Scientist: The surface our nanobody covers on this protein adenylyltransferase takes in a loop, a neighbouring helix and a strand edge.

The target sequence is MSRDIAQVVREKREEILRISASHGAHNGRVFGSVARGEAGPDSDVDFLVDMGPEHSPWFPGGLLMDLQDLLGCQVDILTEDALHWYIRDRVLEEAVPL

The starting nanobody is DVQLVESGGGLVQPGGSLRLSCAASGFTDLIIANGWFRQAPGKEREFIGAINVADLTKYYAVSEKGRFTISRDNSKNTLYLQMNSLRPEDTAVYYCAALVENPLHHAVRLYWGQGTLVTVSS

In silico complex, binder last:
Amino acid sequence: MSRDIAQVVREKREEILRISASHGAHNGRVFGSVARGEAGPDSDVDFLVDMGPEHSPWFPGGLLMDLQDLLGCQVDILTEDALHWYIRDRVLEEAVPL
Amino acid sequence: DVQLVESGGGLVQPGGSLRLSCAASGFTDLIIANGWFRQAPGKEREFIGAINVADLTKYYAVSEKGRFTISRDNSKNTLYLQMNSLRPEDTAVYYCAALVENPLHHAVRLYWGQGTLVTVSS
């Protein structure tokens, strides 16, 4: 009864991209343990997205809500703008396009 | 982790006012945005408004102009919702939500409170 969250993310790729677009996000990528092939049954899923010019002031809260409902696990959202100063090279190097 | 506890719900007559509170605890310095949602019976969860914690800029859903006011006391890590001129259609469970930024990689996570019930009825 093991859950393979990496496989779930791959199977639901089109839905994830559609949900992201509905919240004004694009260029969705996975990073963290899923991208490294190290995810366990209780792993969260880390997404990196680009934020478009038109988005809710609550962004990324709506995206988080919808993706957690879809995937049944904890989700973290990172935008490329937030990356610029600290760990940008590491995250961008490991990130895998959806 | 961050915990959110709403309070201040109850029974109120149409035309009345009510002030809701949401106290945050845990890693509260990492909260970047704090907001209110509601869910009426049989309906989807509806955004009311939110506040940016750093500069206290407020954002409201278009439908809630003029009757509801959001504020936050950053020294108490407490979000407020002042509701005036209440109507029966405002009856709902009101939820506090917070966006929390990881201090290392800056990814954002969403936290919810348990909700507080507001009933507007004569």

Colleague: Every structure and outcome here is predicted, with no binding measurements involved. Numbering is sequential along each chain rather than by an antibody scheme. Each trial modifies the parent, the best design so far.

Scientist: What does L99Y do? This CDR3 leucine rests against target W58 and G61.

Colleague: It is predicted to be strongly deleterious. No reliable binding pose emerges, perhaps because tyrosine is too bulky for a spot so close to the target helix.

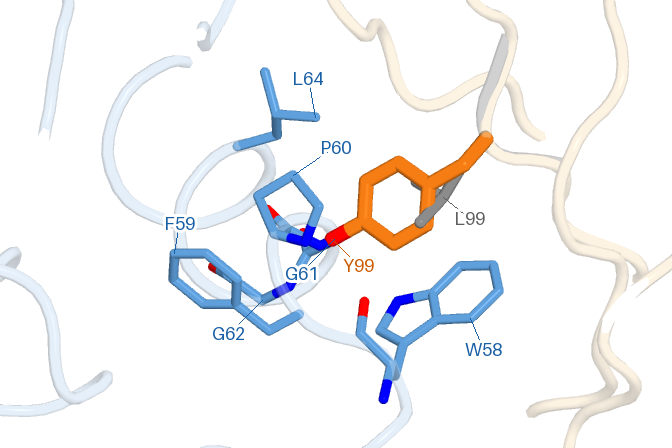
Binder substitution L99Y is overlaid on the parent's pose, with the old side chain gray, the new one orange and target residues, including W58 and G61, blue. In every panel, a dashed line is a polar contact in that particular model; the text goes by what most predictions agree on, which may be fewer bonds.

Scientist: And R109Y? The arginine forms salt bridges with target D44 and D76 and touches Q74.

Colleague: The variant is predicted to bind far more weakly. Its placement is uncertain, but an aromatic ring may fit this acidic patch poorly.

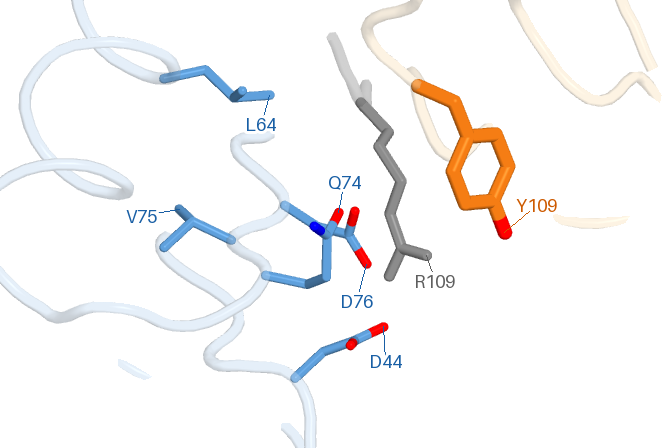
R109Y is shown near target D44, Q74 and D76.

Scientist: What about A97L, where alanine touches target W58?

Colleague: That is predicted to be beneficial, so it joins the parent. Leucine probably covers the tryptophan more fully. Binder Y59 also reaches that ring and binder R45 pairs with target D69, while binder F37 and W112 lose contact with target W58 and M65, respectively.

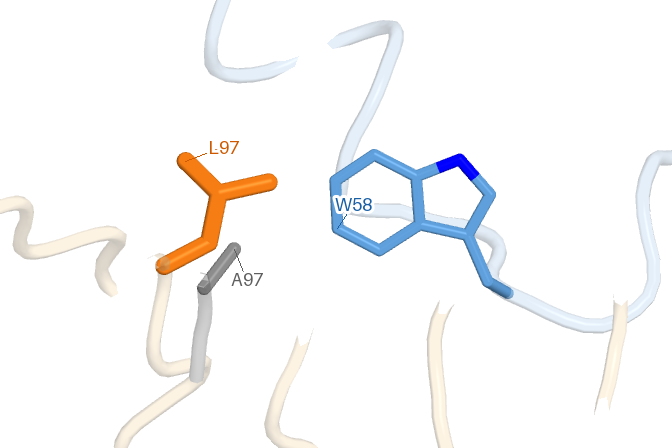
A97L appears beside target W58.

Scientist: How does L99Q+R109Q fare? It replaces the leucine on target W58 and G61 and the arginine bridging D44 and D76.

Colleague: It is predicted to bind much worse, with no dependable pose. Losing hydrophobic contact, charge or both could be responsible.

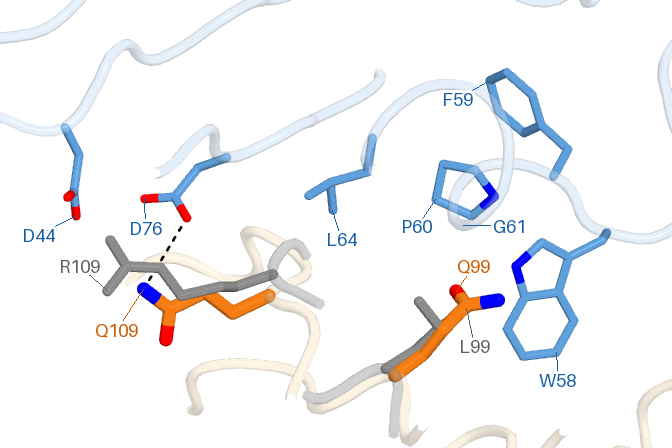
L99Q+R109Q is shown with target D44, W58, G61 and D76.

Scientist: And L99M+R109H, at those same contacts?

Colleague: This pair is predicted to be severely deleterious. No convincing complex forms in the model. Methionine keeps the hydrophobic character, but its shape could matter, as could the histidine ring; the trial cannot separate them.

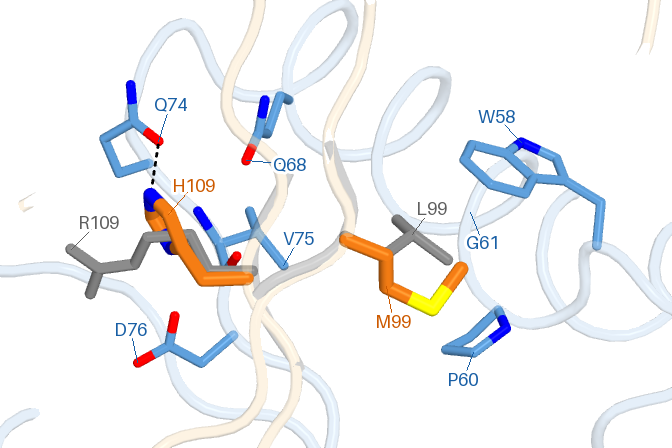
L99M+R109H appears with target W58, G61 and D76.

Scientist: Take A107I+V108Y. The alanine only grazes target D76, I77 and L78, while the valine meets target P60 and hydrogen-bonds to I77, backbone to backbone.

Colleague: The pair is predicted to be neutral, and the parent stays. Isoleucine contacts target D76 and L78, and tyrosine contacts P60 and I77. The backbone bond survives, and may matter more than added bulk.

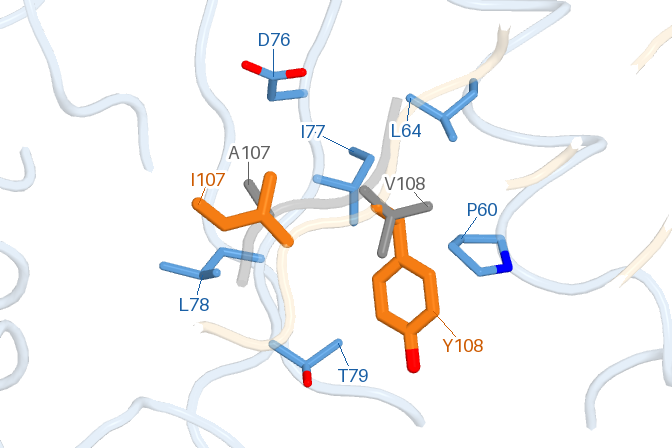
A107I+V108Y is drawn with target P60, D76, I77 and L78.

Scientist: What of H105T+H106G? The first histidine brushes target L78 and I87, the second I77, L78, A82 and H84.

Colleague: This design is predicted to bind better and becomes the parent. Threonine settles against target I87, glycine keeps only faint contacts, and the backbone of binder P103 gains a hydrogen bond to target H84. Smaller residues may let CDR3 seat more closely, though neither can be credited alone.

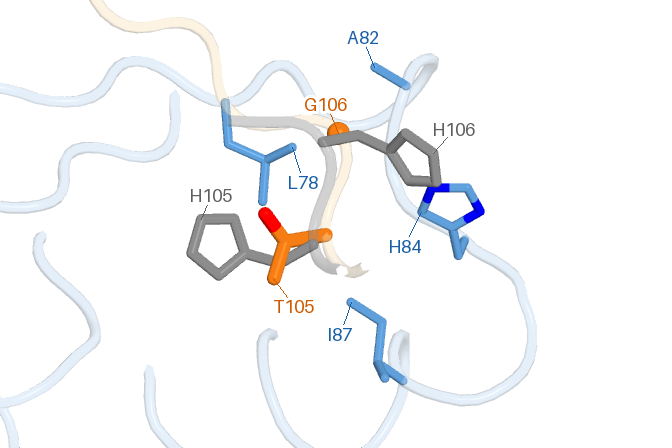
H105T+H106G is shown near target L78, A82, H84 and I87.

Scientist: And L110N? The leucine lies against target L64 and M65, its backbone bonded to Q74.

Colleague: The nanobody is predicted to bind more weakly. Asparagine keeps target L64 and hydrogen-bonds to Q68, but loses M65 and the Q74 bond. A polar amide probably suits this oily helix face less well.

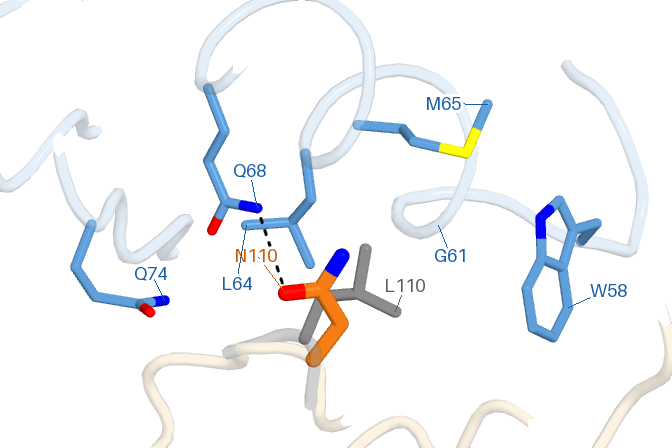
L110N appears with target L64, M65, Q68 and Q74.

Scientist: In CDR1, alanine touches target W58. What happens with A33W?

Colleague: It is predicted to bind more tightly and is carried forward. Tryptophan contacts both target P57 and W58, plausibly burying more of their rings. Elsewhere, binder R45 and F47 gain contacts with target M65, and the backbone of binder T105 bonds to target H84.

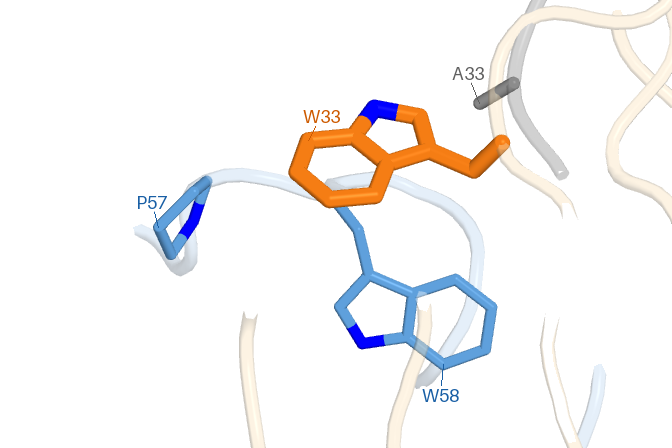
A33W is drawn beside target P57 and W58.

Scientist: Consider T105Y+L110H. The threonine touches target I87 and bonds to H84; the leucine covers target L64 and M65.

Colleague: Together they are predicted to be strongly deleterious. Histidine adds contacts with target W58 and G61, and tyrosine retains I87, but binder residues 103 to 105 lose their backbone bonds to target H84 and Y86. Tyrosine may displace the loop, or burying histidine may be costly.

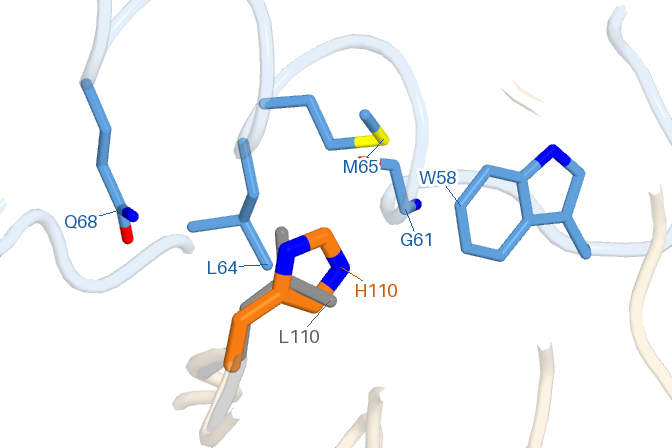
L110H is shown among target W58, G61, L64 and M65.

Scientist: What about L104F? This leucine's backbone hydrogen-bonds to target H84 and Y86.

Colleague: It is predicted to be neutral and is not kept. The bond to target Y86 persists, although binder residues 104 and 105 lose theirs to target H84. A position working through its backbone may care little about side-chain size.

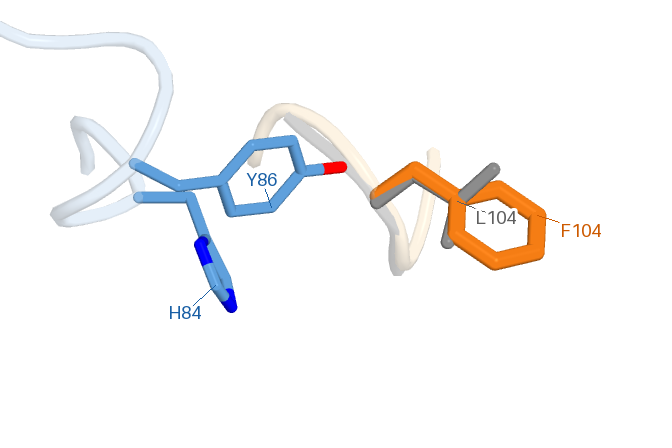
L104F appears near target H84 and Y86.

Scientist: And W33R, replacing the ring on target P57 and W58?

Colleague: That variant is predicted to bind worse. Arginine still touches target W58 and hydrogen-bonds to the backbone of P57 and F59, but these bonds apparently cannot replace a broad aromatic face.

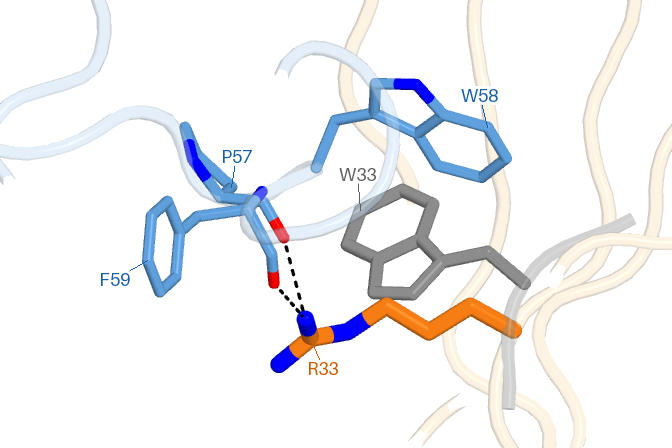
W33R is shown with target P57, W58 and F59.

Scientist: How about R109S, at the arginine paired with target D44 and D76?

Colleague: It is predicted to bind about as well, and the parent keeps arginine. Serine gives up both salt bridges but hydrogen-bonds to target D76. A small polar contact seems sufficient, so lost charge alone is unlikely to explain R109Y.

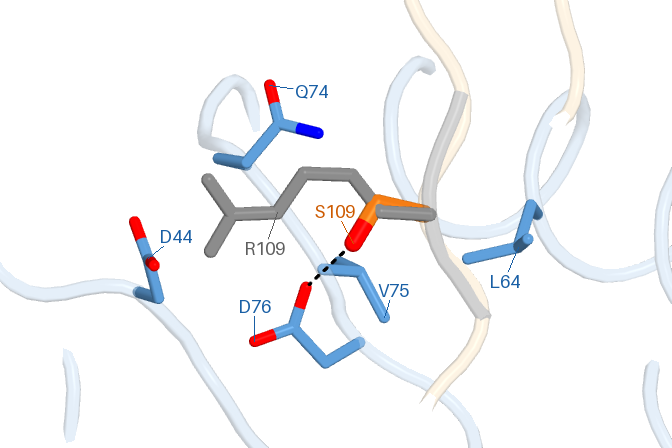
R109S is drawn near target D44, Q74 and D76.

Scientist: What does P103A do? The proline's backbone bonds to target H84.

Colleague: The substitution is predicted to be neutral, leaving the parent unchanged. Alanine only skims target H84, suggesting that this one bond is dispensable.

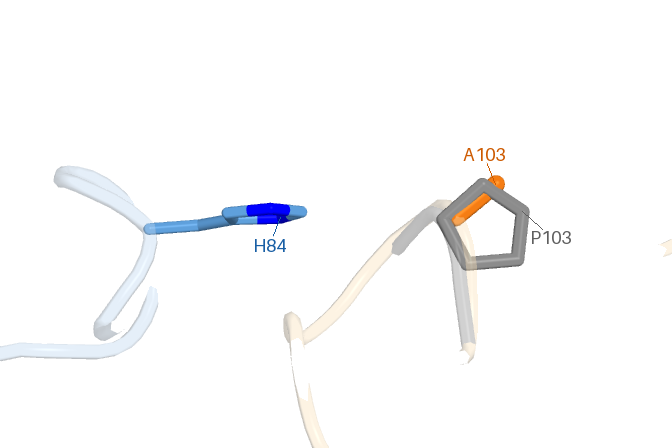
P103A appears beside target H84.

Scientist: And L110V, at the leucine on target L64 and M65?

Colleague: Valine is predicted to be neutral, so leucine stays. Both contacts remain, as does the backbone bond to target Q74. A smaller side chain seems acceptable if it is still hydrophobic.

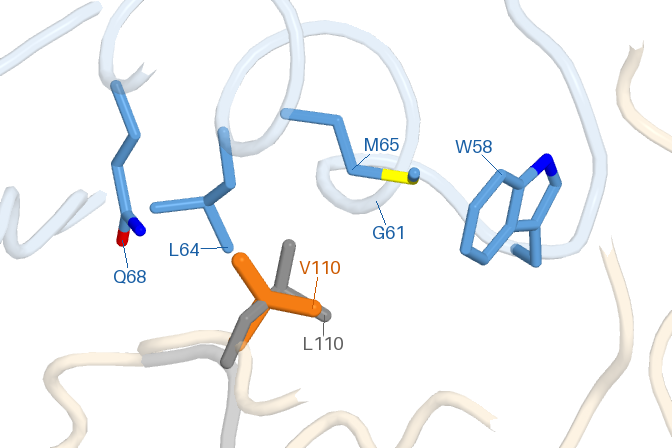
L110V is shown with target L64, M65 and Q68.

Scientist: What about P103H+R109L? The proline bonds to target H84, and the arginine to D44 and D76.

Colleague: The combination is predicted to be deleterious. Histidine hardly reaches target H84, and leucine lies against D76 without a polar bond. Placing hydrocarbon beside that charge is a plausible cost, though histidine may contribute.

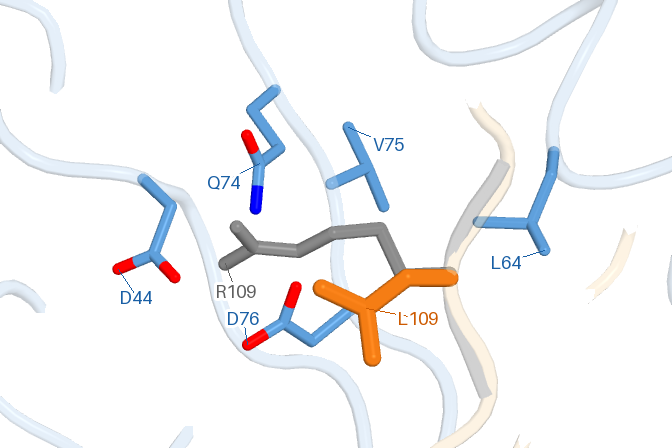
R109L is drawn with target D44, Q74 and D76.

Scientist: Which design is best overall?

Colleague: The one carrying A33W+A97L+H105T+H106G, which is predicted to bind far better than the start.

Its sequence is DVQLVESGGGLVQPGGSLRLSCAASGFTDLIIWNGWFRQAPGKEREFIGAINVADLTKYYAVSEKGRFTISRDNSKNTLYLQMNSLRPEDTAVYYCLALVENPLTGAVRLYWGQGTLVTVSS

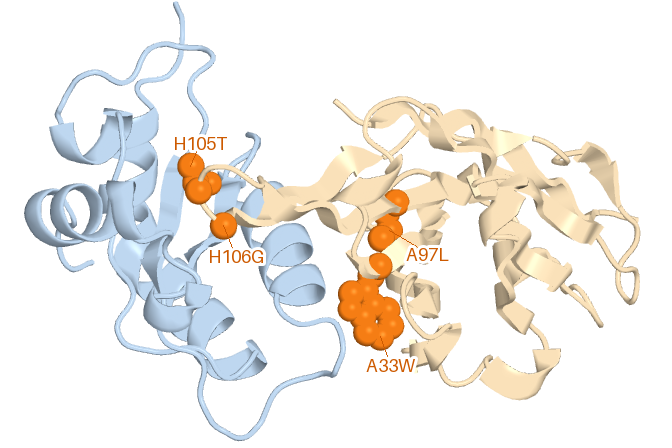
The whole final complex is shown with the target pale blue, the binder pale orange and the side chains that differ from the start as orange spheres.

Scientist: So what does this target want from a binder?

Colleague: The predictions favor hydrophobic cover for target P57 and W58, with tryptophan at binder position 33 and leucine at 97, alongside binder F47 and Y59. Along the helix, they favor keeping binder L99 against target G61, and leucine or valine at binder 110 against target L64 and M65.

Binder 108 holds the strand edge through its backbone, and binder 109 does best with arginine or serine, which can bond to target D76. The small binder pair T105 and G106 appears to help CDR3 make backbone bonds near target H84 and Y86.

In the binder, the predictions argue against tyrosine at 99 or 109, asparagine at 110 and arginine in place of W33. Extra contacts alone do not ensure better predicted binding; size and polarity also need to suit the patch being covered.